A binder for this site on a Treponema HAD hydrolase of family IA has a mixed surface to satisfy. Hydrophobic side chains and exposed backbone groups lie among acidic and basic residues, so covering the greasy parts means also accommodating polar groups that would otherwise be content in water.

The target's sequence is: MPTVYCVAALAQYIHFFYYIIMTAVLVYFDKGQTAQTNLFLEALKEGAHTRCDDLRILDGYALNDTDRLNMYGYIAVFCAEKPLFASKPDPTVITILKDHGLKEGCKGCVLTVSRGLFSDKFTRNVMNALESCGFMIDYFDSLRTAADARRAGANIG

The starting design, a minibinder of 63 residues, is: NEEEIMVYASRIASRLIWLKRKANGGSSADPEADRALKQKILAKGREMTLEEVKAELDRVMAQ

This is the structural model for those sequences.
């Protein structure tokens, strides 16, 4: 019977969703849009060729309404902004991620910058906040140099 | 609620790996060893009840 059109349309739909699920996304947060963040992003993307076919990079402060993080098989959360003495992330970061589909069942990693005091505590607090949403973290690191970022990128995916 | 149990097991794994890294001076860990450890912890979690994994998480987080 003529289900050929329905099958072809379904196949395109399944291929599109399969691609999204297999693709890793990195969402970064840096209000200052600093040159250091750009260097880290390039190094992260370079390292990501180890485990990812394609790493999609999104600006966390500029997500579209249609950007849904729960459609990706792996989510790297990069908190690229850390005030020198902060030990906790800006709660807006968590709110944005939740509003765009980060929820129970999502899987990925947490990346932070090593800056000033309390970098270990800052990383732990980012991880705790995301895990409270159900995010399953399989890797975490705090980045100081581009070499750190390149190494961390190799663990995305 | 197996999915919820796995979330708690994942949190246990994340905490144990974090503690191990702190004890080793913060250097980059062996990611393959860390993933293997996480898989062992997840497998153990599948054998546990929700109350058991929550109690285990509380114990690990107190360290």
């Amino acid at each position: 019977m003529p289900t050929v059109y329905c099958v072809a349309a379904l196949a395109q739909y399944i291929h599109f969703f399969y691609y999204i699920i297999m693709t890793a996304v990195l969402v970064y947060f840096d209000k200052g849009q600093t040159a250091q963040t750009n260097l880290f992003l390039e190094a992260l993307k370079e390292g990501a060729h180890t485990r990812c076919d394609d790493l999609r990079i999104l600006d966390g402060y500029a997500l579209n309404d249609t950007d849904r993080l729960n459609m990706y098989g792996y989510i790297a959360v990069f908190c690229a902004e850390k005030p020198l003495f902060a030990s906790k992330p800006d709660p807006t970061v968590i709110t944005i991620l939740k509003d765009h589909g980060l929820k129970e069942g999502c899987k990925g990693c947490v990346l932070t910058v090593s800056r000033g005091l309390f970098s270990d505590k800052f990383t732990r607090n980012v991880m705790n906040a995301l895990e409270s949403c159900g995010f399953m973290i399989d890797y975490f690191d705090s980045l100081r140099t581009a070499a750190d970022a390149r190494r961390a990128g190799a663990n995305i995916g | 609620n197996e999915e919820e149990i796995m979330v708690y097991a994942s949190r246990i794994a994340s905490r144990l790996i974090w503690l191990k890294r702190k004890a080793n001076g913060g250097s980059s860990a062996d990611p393959e060893a860390d993933r293997a450890l996480k898989q062992k912890i997840l497998a153990k979690g599948r054998e546990m009840t929700l109350e058991e994994v929550k109690a285990e998480l509380d114990r690990v987080m107190a360290q």

All structures and changes in binding described here are computed, and none comes from a laboratory measurement. At the outset, the binder's first helix lies across the target's Glu104, Glu131, Met136 and Phe140, while its second helix reaches the target's Ile137, Asp138 and Asn155. Each round makes one replacement in the incumbent, the best design so far.

Is binding to the target preserved, improved or reduced following V7R? Reduced, the prediction says. Val7, in the binder's first helix, rests against the target's Glu104 and Gly134, and with arginine there the binder cannot be placed reliably. A nearby glutamate makes a positive charge look attractive, but the spot probably suits a more compact, nonpolar side chain. Val7 stays.

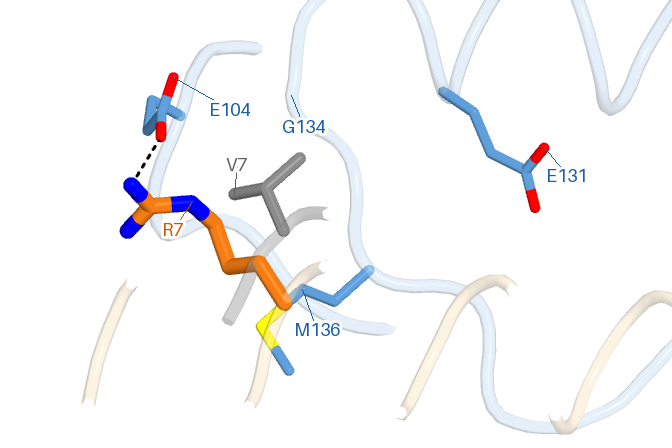
V7R is shown with the old side chain in gray, the new one in orange, and the target's Glu104, Glu131, Gly134 and Met136 in blue. In every panel, a dashed line is a polar contact in that particular model; the description keeps to bonds found in a majority of the models.

Does K38M leave the binder holding the target better or worse than the incumbent? Worse, as modelled. Lys38, in the binder's second helix, hydrogen-bonds to the backbone of the target's Ile137 and leans on its Asp138. The variant has no dependable bound structure. Methionine has similar length but lacks a polar tip, which may make it a poor neighbor for these groups, and it is not kept.

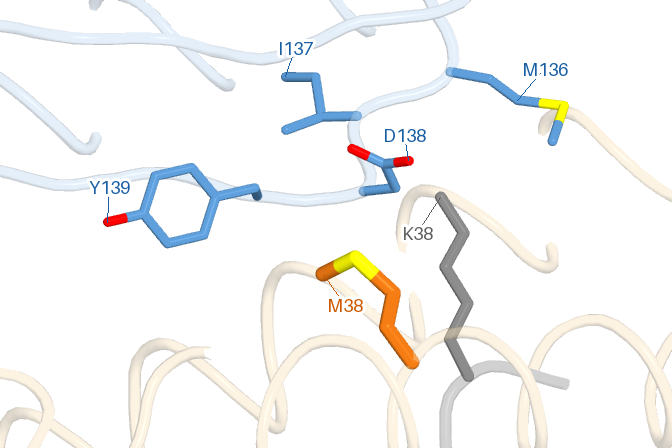
K38M is shown beside the target's Met136, Ile137, Asp138 and Tyr139.

Does E3L improve the binder's computed affinity for the target? Yes, predicted affinity improves greatly. Near the start of the binder's first helix, Glu3 lies against the target's Glu104, and leucine keeps that same partner. The likely benefit is that two negative charges no longer sit together, while leucine can cover the hydrocarbon stem of the glutamate. The E3L variant becomes the incumbent.

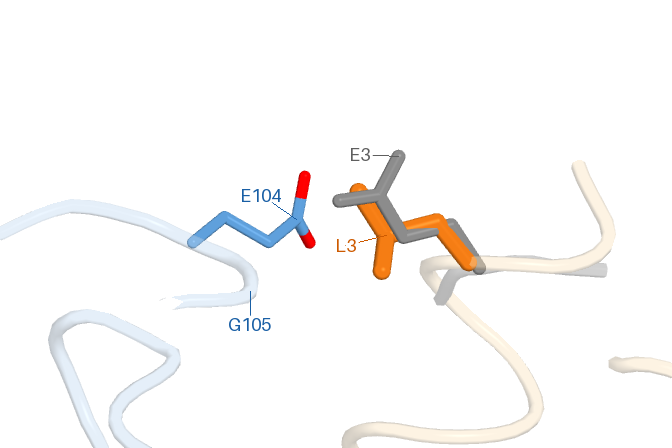
E3L is shown with the target's Glu104 and Gly105.

Is the R35K variant expected to bind less well than the incumbent? Yes, weaker binding is predicted. Arg35, in the binder's second helix, sits near the target's like-charged Arg51, but forms a salt bridge with its Asp138 and a hydrogen bond to its Asn155 backbone. Lysine keeps that hydrogen bond and adds one to the backbone of the target's Gly157, and the binder's Lys38 gains contact with the target's Ile137. However, the salt bridge gives way to simple contact while the repulsion remains, which plausibly outweighs the gains. Arg35 stays.

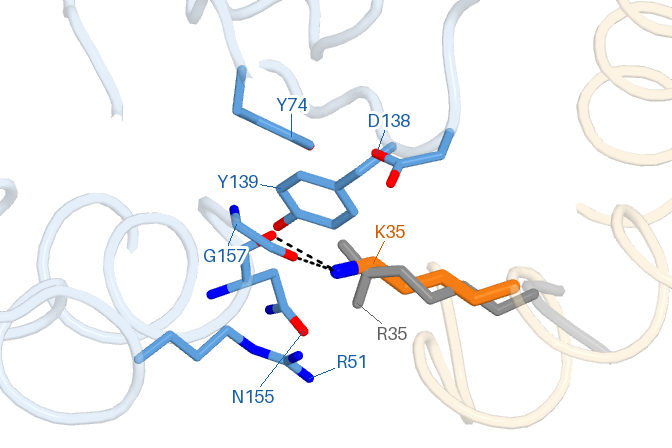
R35K is shown among the target's Arg51, Asp138, Asn155 and Gly157.

Were the binder to carry R35N, how would it fare relative to the incumbent? Far worse, by prediction, with no trustworthy placement on the target. Asparagine is neutral and much shorter than arginine, so it cannot form the salt bridge to the target's Asp138 and probably falls short of its Asn155 backbone as well. The replacement is dropped.

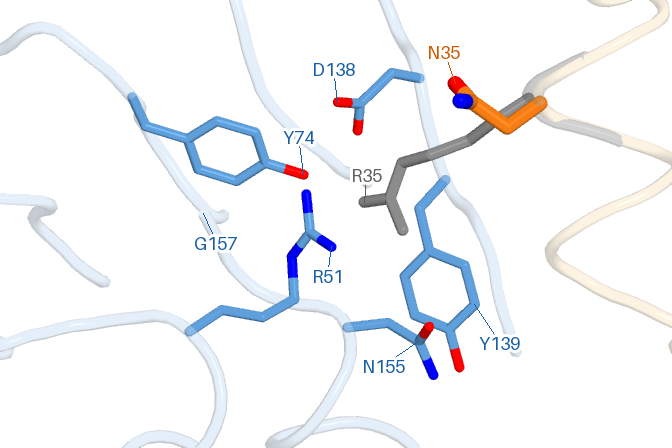
The R35N variant is laid onto the earlier design's pose, near the target's Arg51, Asp138 and Asn155.

Would the M6Y variant be expected to bind more weakly than the incumbent, or more strongly? Much more weakly, according to the computation. Met6, in the binder's first helix, only grazes the target's Met136, yet tyrosine leaves the binding arrangement uncertain. So marginal a contact does not explain so large a loss, though a rigid ring may fit less easily than a flexible chain. Met6 remains.

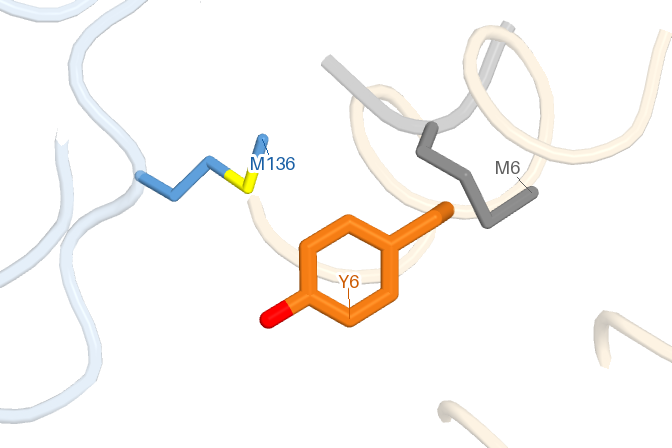
M6Y is shown next to the target's Met136.

Following K38R, is binding preserved, improved or reduced? It is predicted to improve. Like lysine, the binder's new Arg38 hydrogen-bonds to the backbone of the target's Ile137 and lies against its Asp138. The unchanged partners leave the reason open, but arginine's broad, flat, polar end may sit better on this loop. K38R joins E3L in the incumbent.

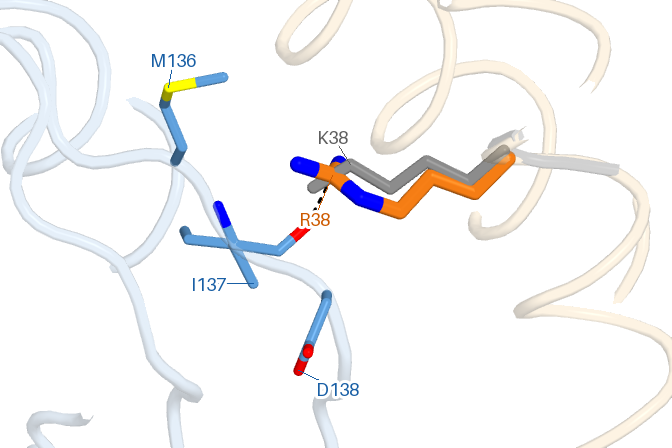
K38R is shown with the target's Met136, Ile137 and Asp138.

Does R21W leave the binder better or worse at binding than the incumbent? Better, as computed. Arg21, in the binder's first helix, touches the target's Phe140 and hydrogen-bonds to its backbone. Tryptophan gives up that bond but spreads over the target's Asp120, Thr123, Phe140 and Ser142, and hydrogen-bonds to its Asp141.

Other binder residues adjust too. Trp18 and Ser28 gain hydrogen bonds to the target's backbone at Asp120 and Phe140 respectively, Lys22 gains a salt bridge to that same Asp120, and Ser14 loses its bond to the target's Ile137 backbone. The large ring seems to seat this end of the helix more fully, and R21W is carried forward.

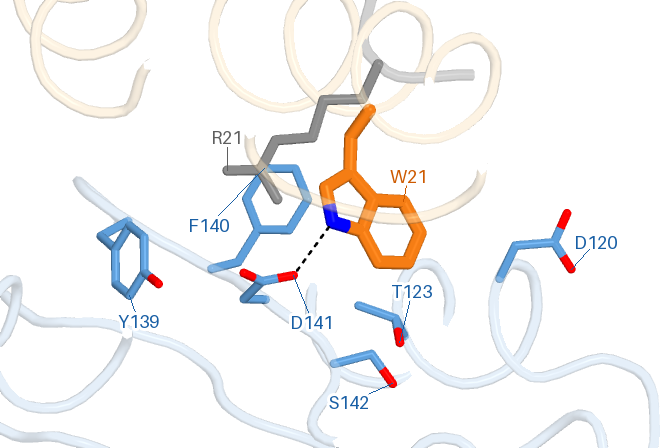
R21W is shown against the target's Asp120, Thr123, Phe140, Asp141 and Ser142.

Can you tell whether K40R improves the modelled affinity? It does not; predicted affinity is steady. Position 40 is in the binder's second helix, and neither lysine nor arginine there makes lasting contact with the target. An exchange that preserves charge away from the interface has little to act on, and the incumbent stands.

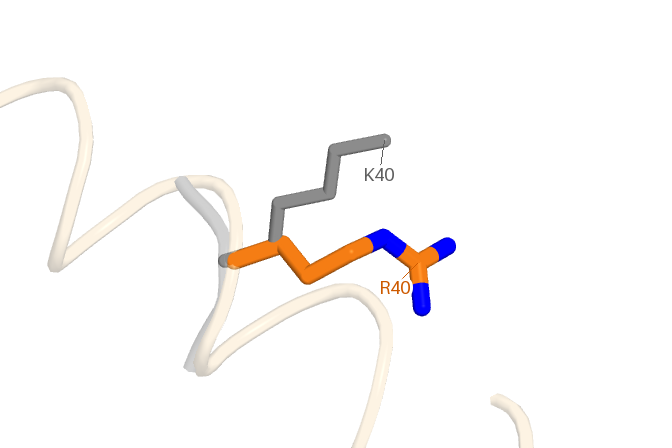
K40R is shown with no target residue close enough to be drawn.

Is the R38Y variant predicted to bind less well than the incumbent? No, comparable binding is expected. Tyrosine loses arginine's hydrogen bond to the target's Ile137 backbone but still covers that residue and Asp138. The binder's Ser10 and Arg35 gain bonds to the target's backbone at Ile137 and Gly157, respectively. Meanwhile the binder's Ser28 loses its bonds to the target's Phe140 and Asp141, and the binder's Pro31 leaves the target's Tyr139. Positive charge thus appears dispensable at position 38, where a large, flat group with some polarity may be enough. Arg38 is retained.

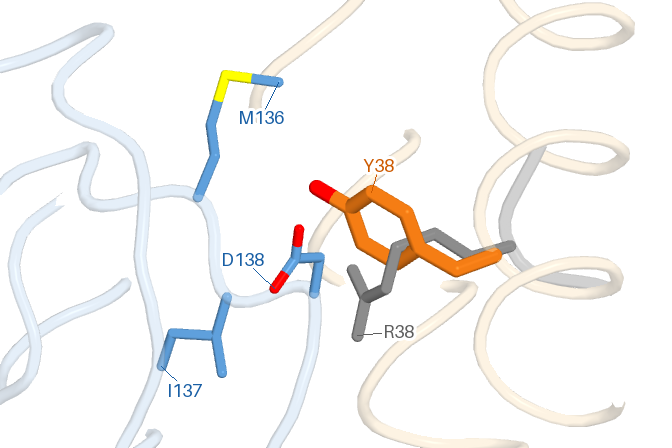
R38Y is shown beside the target's Met136, Ile137 and Asp138.

If the binder carried K22R, how would it fare against the target? Likely on par with the incumbent, the modelling suggests. Lys22, in the binder's first helix, forms a salt bridge with the target's Asp120, whereas arginine merely rests against it. This ion pair may be worth little, as is common where water competes for both charges. Lys22 stays.

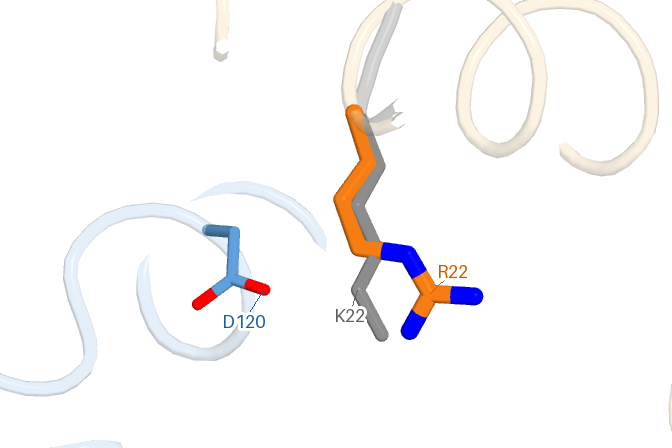
K22R is shown with the target's Asp120.

Would the V7L variant, as modelled, bind more weakly or more strongly than the incumbent? Probably neither; the two are predicted to be roughly equal. In the incumbent, the binder's Val7 contacts the target's Glu104, Gly134 and Met136, and leucine meets the same residues. The patch apparently accepts a slightly larger aliphatic group without rewarding it, so valine is kept.

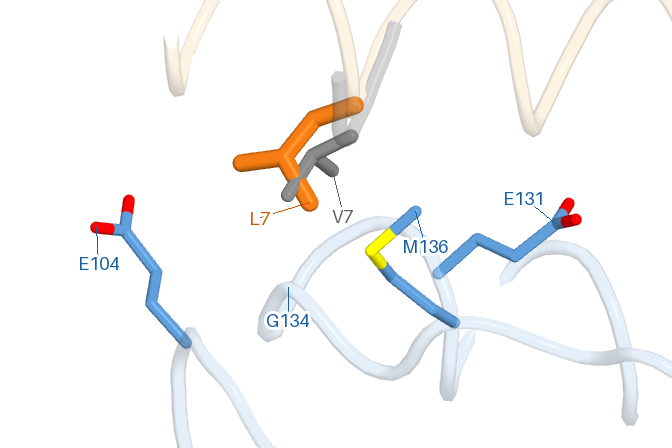
V7L is shown among the target's Glu104, Glu131, Gly134 and Met136.

Is binding preserved, improved or reduced by W21D? Sharply reduced, in the prediction, and no convincing complex emerges. Aspartate is too small to cover the surface that the binder's Trp21 spans. It would also bring negative charge near the target's Asp120 and Asp141, so lost packing and repulsion probably act together. Trp21 remains.

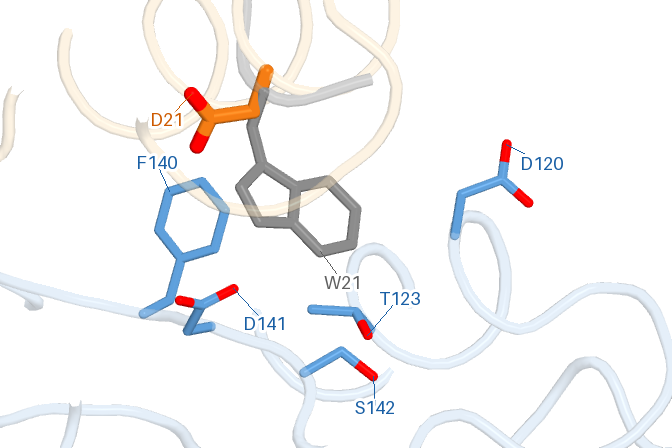
The W21D variant is laid onto the earlier design's pose, by the target's Asp120, Thr123, Phe140, Asp141 and Ser142.

Does S10I make for better or worse predicted binding than the incumbent's? Far worse, as modelled. Ser10, in the binder's first helix, sits against the target's Met136. With isoleucine the binder shifts, and position 10 meets the target's Tyr139 and Asn155 instead. The binder's Leu3 parts from the target's Glu104, and the binder's Val7 from the target's Gly134 and Met136. A reasonable inference is that the helix passes too close here to admit a bulky, branched side chain. Ser10 stays.

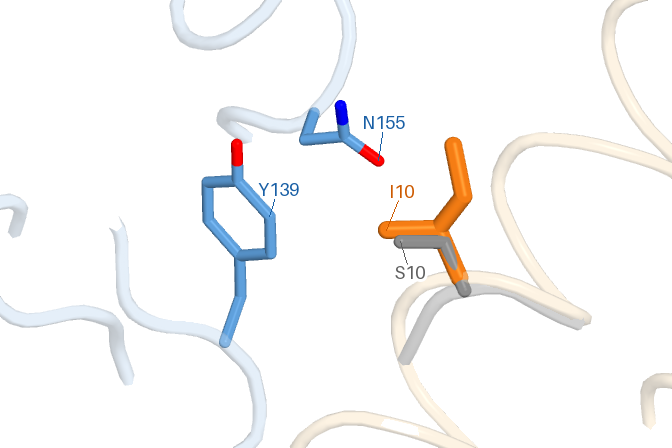
S10I is shown with the old binder laid onto the new pose, beside the target's Tyr139 and Asn155.

Does V7I raise the binder's predicted affinity for the target? No, computed affinity holds about level. Isoleucine keeps valine's contacts with the target's Glu104, Gly134 and Met136. Taken with leucine and arginine, this suggests that aliphatic character and modest size matter more here than the pattern of branching. The incumbent is unchanged.

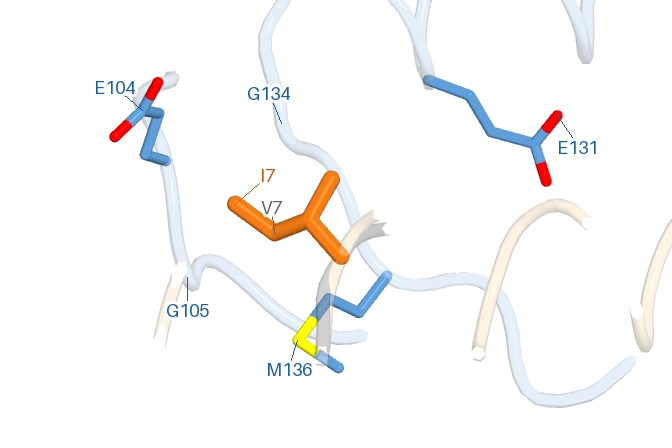
V7I is shown with the target's Glu104, Gly105, Glu131, Gly134 and Met136.

Is weaker binding expected from the E4H variant than from the incumbent? No, similar binding is predicted. Glu4, in the binder's first helix, only brushes the target's Glu104, while histidine forms a hydrogen bond to it. A new bond at the rim may do little more than replace one made to water. E4H is not adopted.

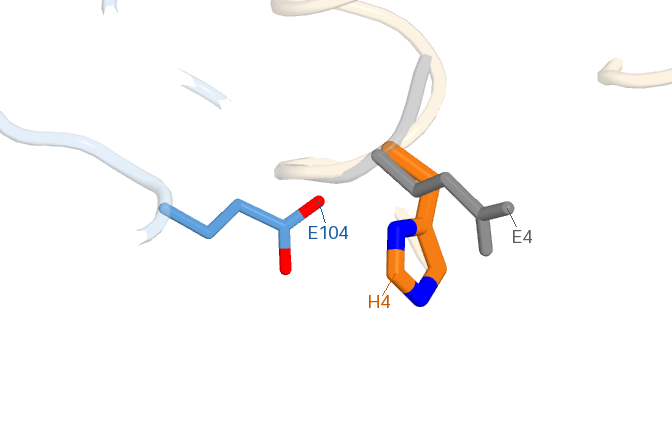
E4H is shown next to the target's Glu104.

Were the binder to carry M61T, how would it compare with the incumbent? Its predicted binding is much the same. Met61, in the binder's third helix, makes glancing contact with the target's Asn128, and threonine has no persistent partner on the target. That contact seems to contribute little, and the incumbent keeps methionine.

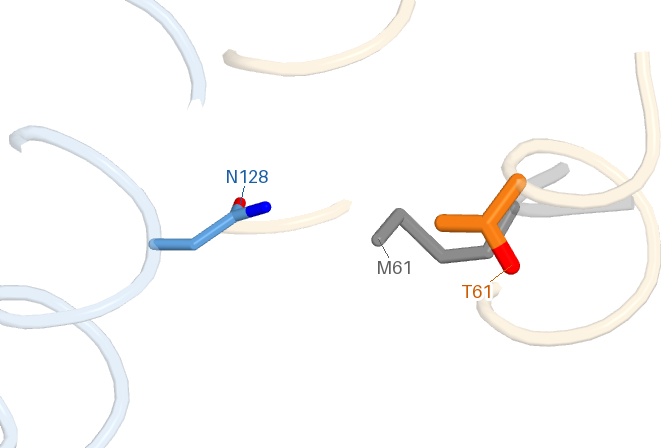
M61T is shown near the target's Asn128.

Would R11H make predicted binding weaker than the incumbent's, or stronger? Weaker binding is expected. Arg11, in the binder's first helix, lies along the target's Glu131. Histidine keeps that contact and even adds a hydrogen bond to the glutamate's backbone, so the contacts alone do not explain the decline. Perhaps a mostly neutral ring forfeits arginine's general attraction to the acid. Arg11 stays.

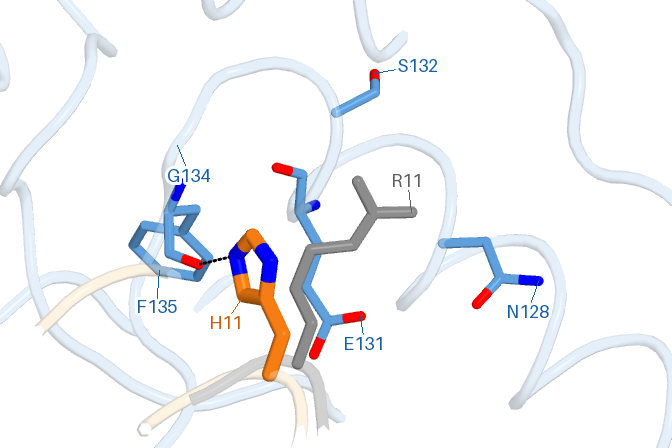
R11H is shown among the target's Asn128, Glu131, Ser132, Gly134 and Phe135.

Is binding preserved, improved or reduced when M6Y is made in the present incumbent, which has since acquired K38R and R21W? Reduced again, by prediction, though less severely. This time tyrosine settles against the target's Met136, which methionine only skims, but the binder's Ser28 loses its hydrogen bond to the target's Asp141. The ring may subtly disturb how the binder sits, and Met6 is kept.

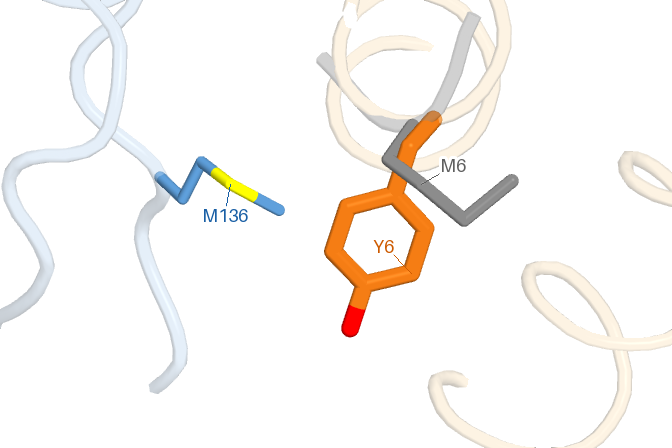
M6Y is shown beside the target's Met136.

The best design overall carries E3L, R21W and K38R, and is predicted to bind far better than the start. Its sequence is: NELEIMVYASRIASRLIWLKWKANGGSSADPEADRALRQKILAKGREMTLEEVKAELDRVMAQ

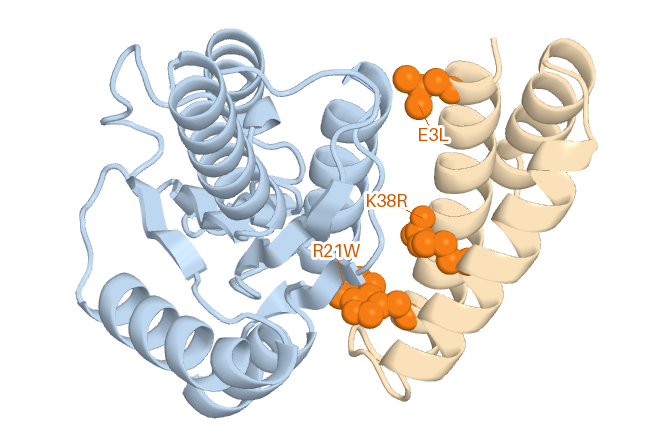
The whole final complex is shown with the target in pale blue, the binder in pale orange, and the side chains that differ from the start as orange spheres.

For this target, the predictions favor a first helix with leucine rather than an acid at position 3, facing the target's Glu104, and a modest aliphatic residue at 7. They prefer small serine to isoleucine at 10, arginine to histidine at 11, and a broad tryptophan at 21 over the target's Phe140 and its neighbors. The binder's Ser14, Ile17 and Trp18 also line the modelled interface, although no round tests them. In the second helix, arginine is favored at 35, where it pairs with the target's Asp138, and either arginine or tyrosine serves at 38. Binder positions 4, 22, 40 and 61 are indifferent to the replacements tried. Beyond those preferences, the predictions argue against tyrosine at 6, arginine at 7, aspartate at 21, a shorter side chain at 35 and methionine at 38.